A glutamate, salt-bridged to an arginine of the starting antibody, marked this site on a T9SS type A sorting domain-containing protein from a Saprospiraceae bacterium. The structures and the effects of every mutation described here were computed, not measured.

Target: MPLSVEKNLIINGKLIIYPNPASNEIYIKNYFGPISVFDQLSRNCLKTEGNSVDLSELPNGLYLVKTSVGIGKIILNR

Starting antibody Fv: VH: QVQLQQSGPELVRPGVSVKISCKGSGYNFKNNFYHWVKQSHAESLEWIGVINARNSNTNYNQKFKDKATMTVDISSSTAYLELARLTSEDSAIYYCARAGQYSLYMDYWGQGTLVTVSS VL: DIVMTQTPKFLLVSAGDKVTITCKASQSVSDLLTWYQQKPGQSPKLLIYYASNRFAGVPDRFTGSGYGTDFTFTISTVQAEDLAVYFCQQLYDETRTFGGGTKVEIK

The predicted pose of the binder on its target:
């Protein structure tokens, strides 16, 4: 990532998601809106609104978190 | 059984504010999101925003951020939309609509509240 | 904002005809697309969510399909009570946007 402050250098940015690895709930930094979570089979497991997702009903594994402003990969390990 | 009952029609002068209520019944109010939608005419729907009933967090359409204020009162199971400094362009039907905690779609809608701003 | 271009704007059909309405998004919205029906004098009602899922109680003559930018809504055998304006809405962006609506009239 360049150290530039030019806004055109931050397009479809990677989400900052924590904690990762996660056990129950994740938070998306500087975001509030629609959130979709996909499993390794590209199935859409969850859709919600906000800046956090409760993952307590999902099995352990790798997930892709998608929003209109970026994507992030997380590890759910309980 | 899920019902959203909105407050009645408003006839107001330019420059005043109006507060529309949306009372939910038949379900657990606080576990839901509440959307507000403006209908200026038969073919014009505009999304105003969404509020989380549990924590009052909001997401506004930027067009409405200086016009609209969304609030909830969990104890009365009521969502509110306040419209400030009304002009004739604010004359419309305003709807509330519900979305479940883990759903993005608006599954049940109120009957609408007609706001008329007279000269 | 994501622009939803809905066509056609108006349909005059006979009972029993197939009705097809399209929505095109200015950028991908994944499957996050809904269809609403608004009968005269009523509030909108949800028919189809996430592009293709029929909401509870919605007759099977109403179907939806699509992914990304191109979405189709179909009434397989239109009935007199289907006279309404139909709207799509994308749920992908932080700011939700609607299509311009399609008025369906039955002759």
């Amino acid at each position: 990532m360049p150290l530039s402050v030019e806004k055109n250098l931050i397009i479809n940015g990677k989400l900052i998601i924590y904690p990762n690895p996660a056990s129950n709930e994740i938070y998306i930094k500087n975001y509030f809106g629609p959130i979709s979570v996909f499993d390794q089979l590209s199935r859409n497991c969850l859709k919600t609104e906000g800046n956090s997702v409760d993952l307590s009903e999902l099995p352990n594994g790798l997930y892709l978190v998608k929003t209109s402003v970026g994507i992030g990969k997380i590890i759910l390990n309980r | 059984q899920v019902q959203l009952q909105q407050s009645g029609p408003e006839l107001v002068r330019p420059g005043v504010s109006v507060k529309i209520s949306c009372k939910g019944s038949g379900y657990n109010f606080k576990n839901n999101f509440y959307h507000w939608v403006k209908q200026s005419h038969a073919e014009s729907l505009e999304w105003i925003g969404v509020i989380n009933a549990r924590n009052s967090n909001t997401n506004y359409n930027q067009k409405f951020k200086d016009k609209a204020t969304m609030t909830v009162d969990i104890s009365s199971s009521t969502a509110y939309l306040e419209l400030a400094r009304l002009t004739s362009e604010d004359s419309a039907i305003y709807y509330c609509a519900r979305a479940g905690q883990y759903s993005l779609y608006m599954d049940y809608w109120g009957q609408g509240t007609l706001v008329t701003v007279s000269s | 904002d994501i622009v939803m271009t809905q066509t056609p704007k108006f349909l005059l059909v006979s009972a029993g005809d197939k009705v097809t309405i399209t929505c095109k998004a200015s950028q991908s919205v994944s499957d996050l697309l809904t269809w609403y029906q608004q009968k005269p004098g009523q509030s909108p009602k949800l028919l189809i969510y996430y592009a293709s899922n029929r909401f509870a109680g919605v007759p099977d003559r109403f179907t939806g399909s699509g992914y990304g930018t191109d979405f189709t809504f179909t009434i397989s055998t239109v009935q007199a009570e289907d006279l309404a304006v139909y709207f799509c809405q994308q749920l992908y962006d932080e700011t939700r946007t609607f299509g311009g609506g399609t008025k369906v009239e039955i002759k």

Antibody residues are labelled HC (heavy chain) or LC (light chain) and numbered sequentially along each chain; unlabelled residues belong to the target. The glutamate, E49, followed K47 and T48 in a strand, with Y31, F32, P34 and S68 also at the site. Each step modified the baseline, the best design so far.

The first step changed HC N to Q at position 57, which lay against F32; LC L to Y at 91, which grazed P34; and LC E to V at 94, against Y31. The variant was predicted to bind better and became the baseline. Those contacts persisted, while HC Y102 reached T48 and LC D93 hydrogen-bonded to S68. Valine may suit an aromatic neighbour better than glutamate, though no mutation was isolated.

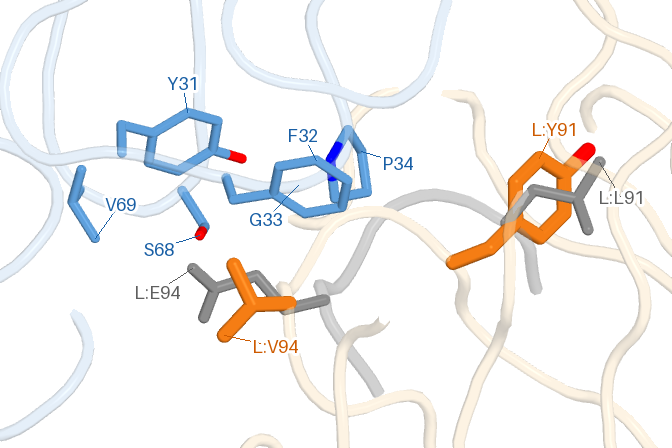
LC E to V at 94 and L to Y at 91 near Y31 and P34, with old side chains gray, new ones orange and target residues blue. Dashes in these pictures mark polar contacts in a single prediction; the text goes by what most predictions agree on, which may be fewer bonds.

Next came HC Q to R at position 101, which made a backbone hydrogen bond to T48, and LC Y to W at 92, which touched S68 and hydrogen-bonded to the T67 backbone. This predicted gain was carried forward. HC R101 kept its bond, and LC W92 traded tyrosine's for packing across K66, T67 and S68, plausibly helped by its broader ring.

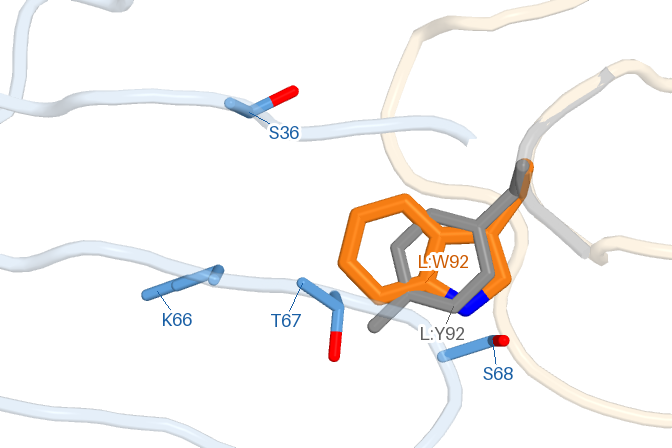
LC Y to W at 92 beside K66, T67 and S68.

Step three combined LC V to I at position 94, against Y31, with LC R to L at 96, which touched P34 and formed the E49 salt bridge. Binding was predicted to be far worse, with no reliable placement of the antibody. Leucine cannot pair with a carboxylate, making the lost bridge a likely cause.

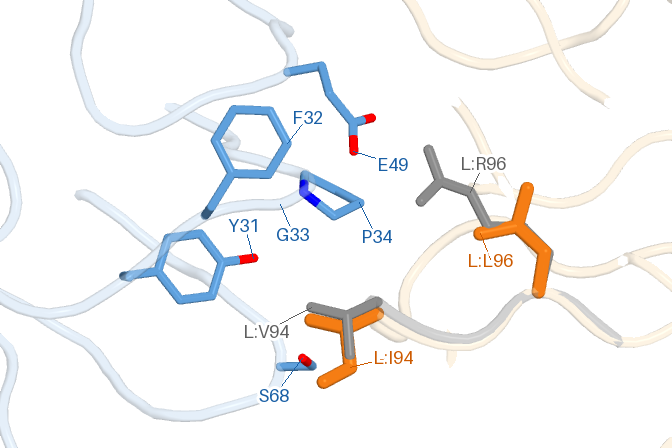
LC V to I at 94 and R to L at 96, overlaid on the earlier pose near Y31 and E49.

HC N to I at position 59, against F32, was then paired with LC Y to W at 50, against K47. By the model, this variant was much less likely to bind. Its pose was uncertain, leaving no contacts to explain why.

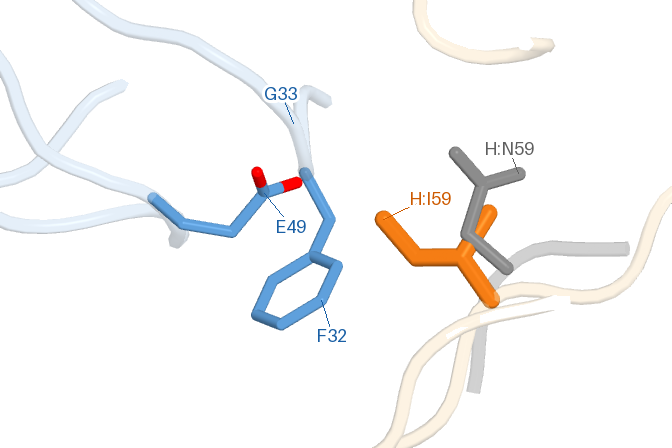
HC N to I at 59 near F32 and E49.

LC Y to W at position 50, beside K47, was tried again, now with LC Y to T at 91, which skimmed P34. The pair was predicted to stabilize the complex and was kept. Both contacts remained, and LC D31 gained a salt bridge to K47, perhaps the source of the benefit. This also cast suspicion on HC I59 in the preceding step.

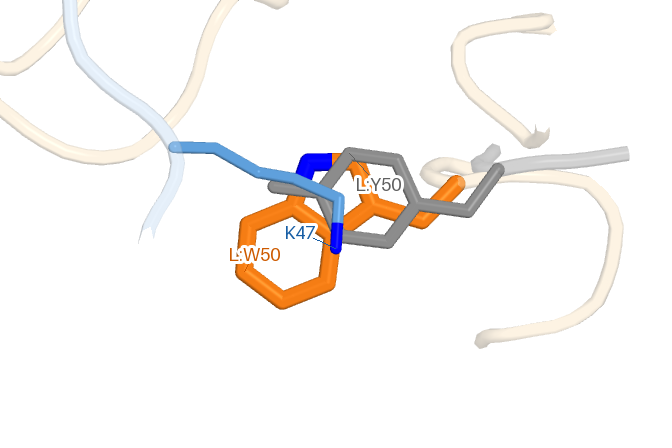
LC Y to W at 50 beside K47.

Step six changed HC L to F at position 104, nestled among P34, K47, T48 and E49, plus LC D to N at 31 and LC R to Q at 96, the salt-bridge partners of K47 and E49. A large predicted loss followed, without a dependable pose. Neutralizing both charges or crowding the centre could have been responsible.

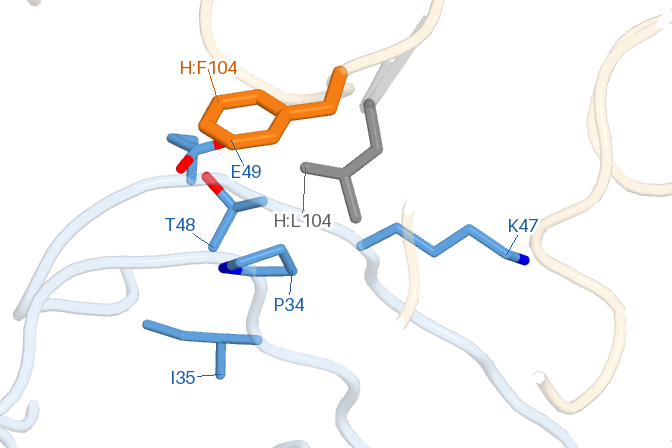
HC L to F at 104, overlaid on the earlier pose near P34, K47 and E49.

LC L to P at position 32 and LC W to R at 50 replaced side chains lying against K47. These were predicted to destabilize the complex greatly. Proline hardly reached the lysine, and arginine, though still touching it, probably brought unfavourable like charge.

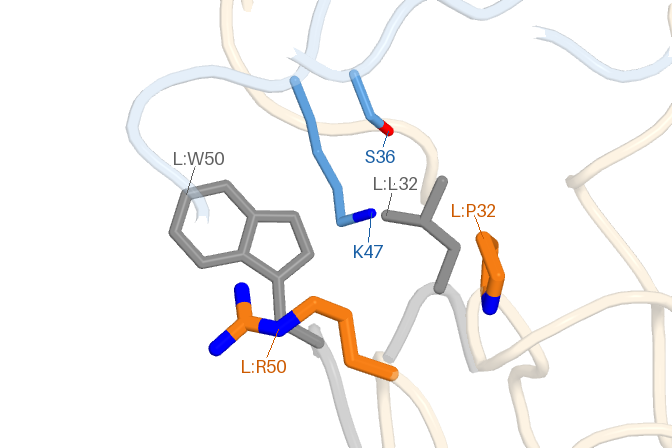
LC L to P at 32 and W to R at 50 near K47.

Step eight restored LC starting residues: T to L at position 91, near P34; W to Y at 92, across K66 to S68; and V to E at 94, against Y31. The variant was predicted to bind far worse. LC Y92 regained its T67 hydrogen bond but lost K66, and the other positions kept their partners, suggesting that the bond could not replace nonpolar packing.

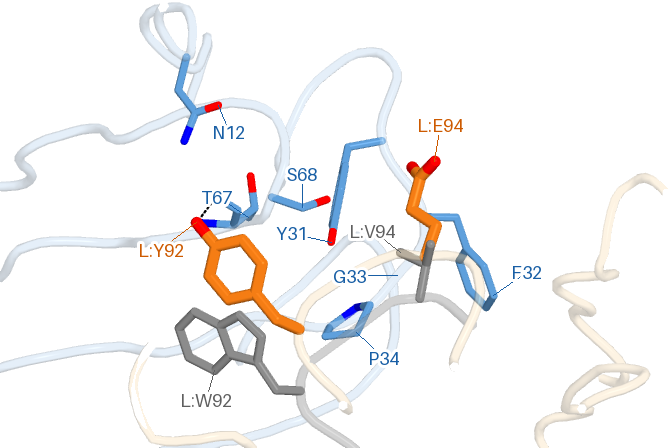
LC W to Y at 92 and V to E at 94 near Y31, T67 and S68.

HC L to R at position 104, between P34 and the K47 to E49 strand, accompanied LC V to I at 94, against Y31. The predicted loss was large. HC R104 hydrogen-bonded to S36 and the backbones of I35 and T48, HC R101 bridged to E25, and LC I94 shifted to P34. However, LC W92 left T67 and S68, and LC R96 left P34. The new polar contacts apparently did not repay the disturbed packing.

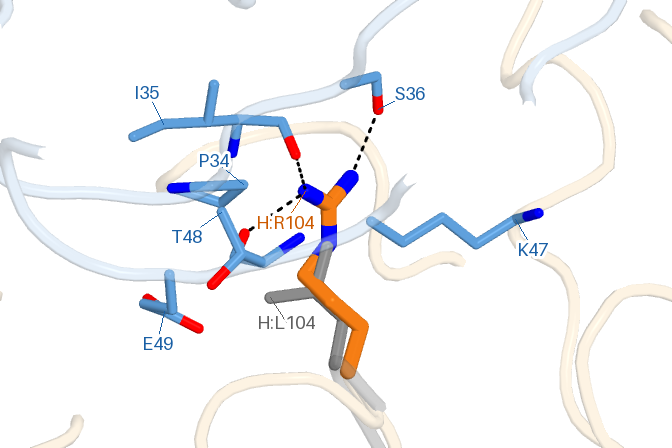
HC L to R at 104 near I35, S36 and T48.

Step ten changed HC Y to F at position 102, against L46 and T48, and LC S to Y at 30, which brushed F38 and N44. Predicted binding was about the same, so the baseline stayed. HC F102 kept its contacts, suggesting a dispensable hydroxyl, while LC Y30 met F38 and K66 without evident benefit.

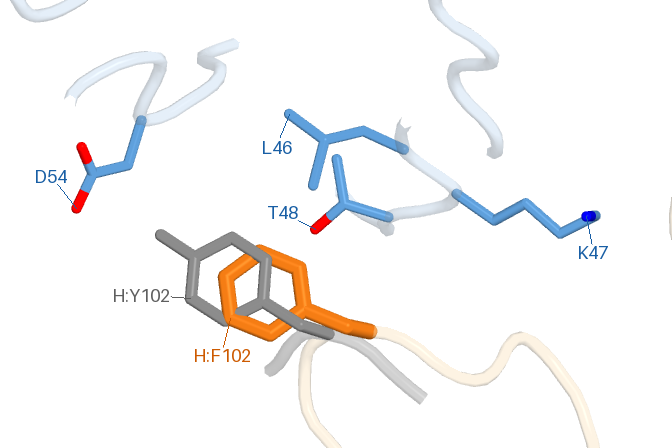
HC Y to F at 102 beside L46 and T48.

HC T to R at position 58, at the fringe of F32, joined LC S to F at 30, near F38 and N44, and LC W to Y at 50, against K47. The model saw little difference, and none was retained. HC R58 stayed peripheral and LC F30 settled against F38, while HC Y102 lost L46. LC Y50 still covered K47, so either ring seemed acceptable.

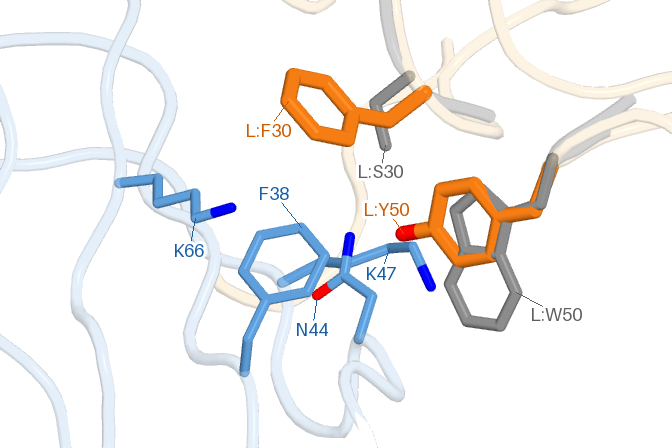
LC S to F at 30 and W to Y at 50 near F38 and K47.

Step twelve made HC R to S at position 101, which had backbone hydrogen bonds with T48 and E49, and LC S to T at 30, just touching F38 and N44. Binding became much less likely, by the model, and no convincing pose emerged. Serine can still form backbone bonds, so the contacts offered no clear explanation.

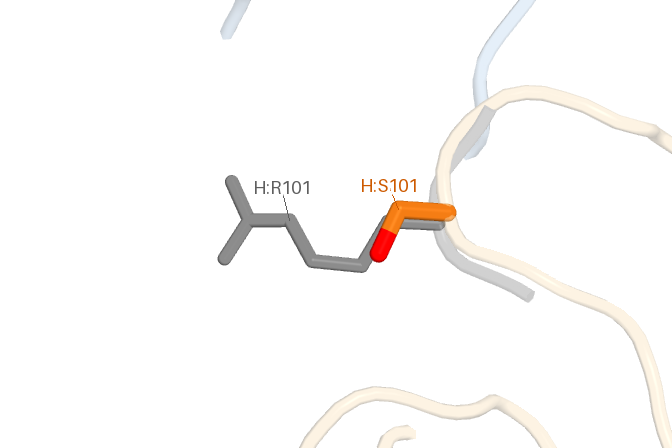
HC R to S at 101, with no target residue near enough to draw.

LC D to N at position 93 altered the hydrogen-bond partner of S68, and LC R to Y at 96 replaced the residue touching P34 and bridging E49. Severe destabilization was predicted, with the pose unresolved. Every variant lacking LC R96 had fared this way, implicating its charge, although it was never mutated alone.

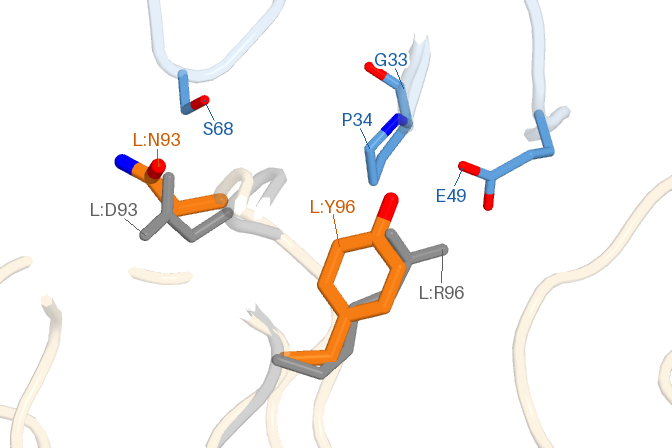
LC R to Y at 96 and D to N at 93, overlaid on the earlier pose near E49 and S68.

Step fourteen paired HC Q to T at position 57, against F32, with LC W to Q at 92, across K66 to S68. The variant was predicted to bind worse. HC T57 kept F32, but LC Q92 only skimmed the surface, and LC D93, LC V94 and LC R96 lost S68, Y31 and P34, respectively. Despite new contacts elsewhere, the loop seemed to need its tryptophan's support.

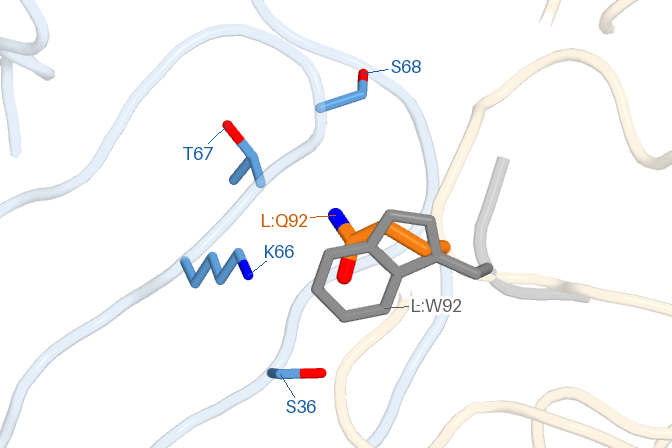
LC W to Q at 92 near K66, T67 and S68.

Another step changed HC F to G at position 33, against F32 and E49; HC N to G at 52, grazing F32; and HC S to G at 103, grazing K47. The result was a large predicted loss. HC G33 and HC G52 made no lasting contact, HC G103 stayed marginal, and HC Y102 left L46. Although HC N59 gained a bond to the F32 backbone, the glycines probably removed packing and loosened the loops.

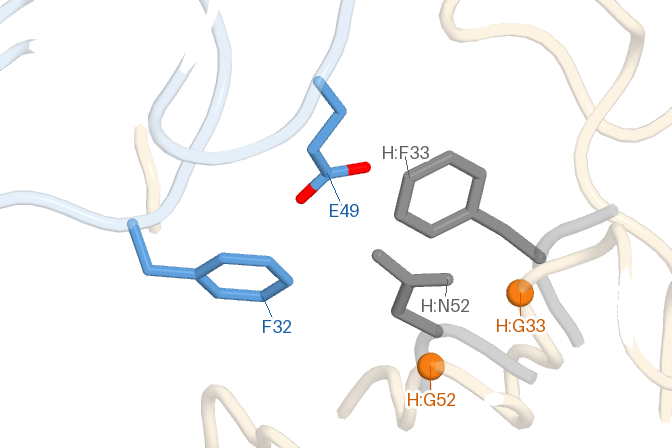
HC F to G at 33 and N to G at 52 near F32 and E49.

Step sixteen combined HC N to Y at position 59, against F32; HC Y to F at 102, against L46 and T48; and LC W to L at 50, against K47. Much worse binding was predicted, with no trustworthy pose. Since HC F102 had been tolerated, the other mutations were likelier causes.

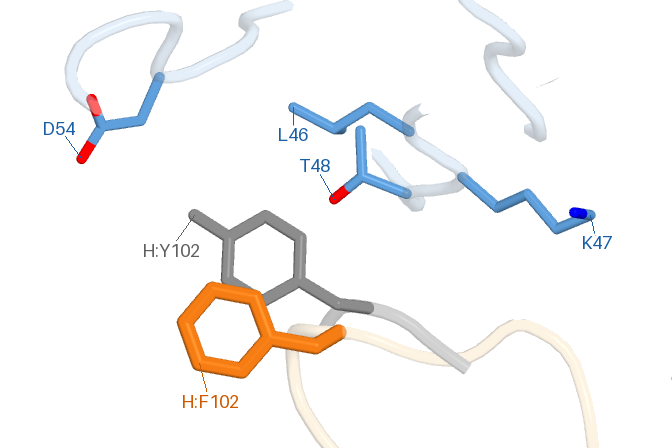
HC Y to F at 102, overlaid on the earlier pose near L46 and T48.

The best design was therefore that of step five, carrying HC Q57 and HC R101 with LC W50, LC T91, LC W92 and LC V94. Its interface was confidently modelled, and it was predicted to bind far better than the start.

Final design: VH: QVQLQQSGPELVRPGVSVKISCKGSGYNFKNNFYHWVKQSHAESLEWIGVINARNSQTNYNQKFKDKATMTVDISSSTAYLELARLTSEDSAIYYCARAGRYSLYMDYWGQGTLVTVSS VL: DIVMTQTPKFLLVSAGDKVTITCKASQSVSDLLTWYQQKPGQSPKLLIYWASNRFAGVPDRFTGSGYGTDFTFTISTVQAEDLAVYFCQQTWDVTRTFGGGTKVEIK

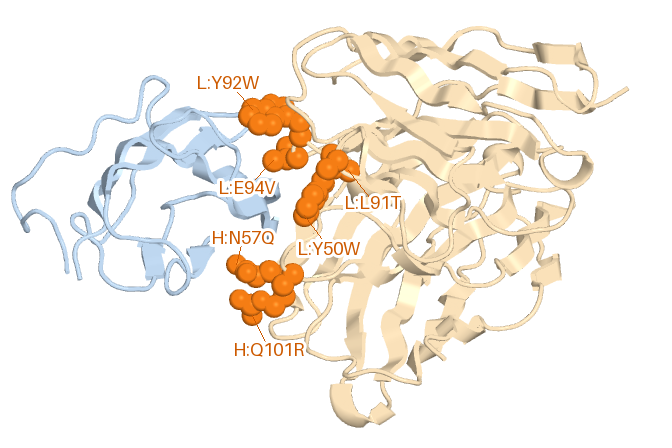
The final complex, with the target pale blue, the antibody pale orange and side chains differing from the start as orange spheres.

Although mutations always came in groups, the predictions favored complementary charges set within close packing: LC R96 opposite E49, and LC D31 opposite K47, with LC L32 and an aromatic ring at LC 50 alongside. They favored leucine at HC 104, tryptophan at LC 92 over K66 to S68, and valine at LC 94 against Y31. HC F33 and HC N59 were best kept beside F32, as were HC R101 and an aromatic at HC 102 along the T48 strand. They disfavored neutralizing the salt bridges, placing positive charge at LC 50, enlarging HC 104 and stripping the HC loops to glycine, while extra aromatic contact at LC 30 brought no clear predicted gain.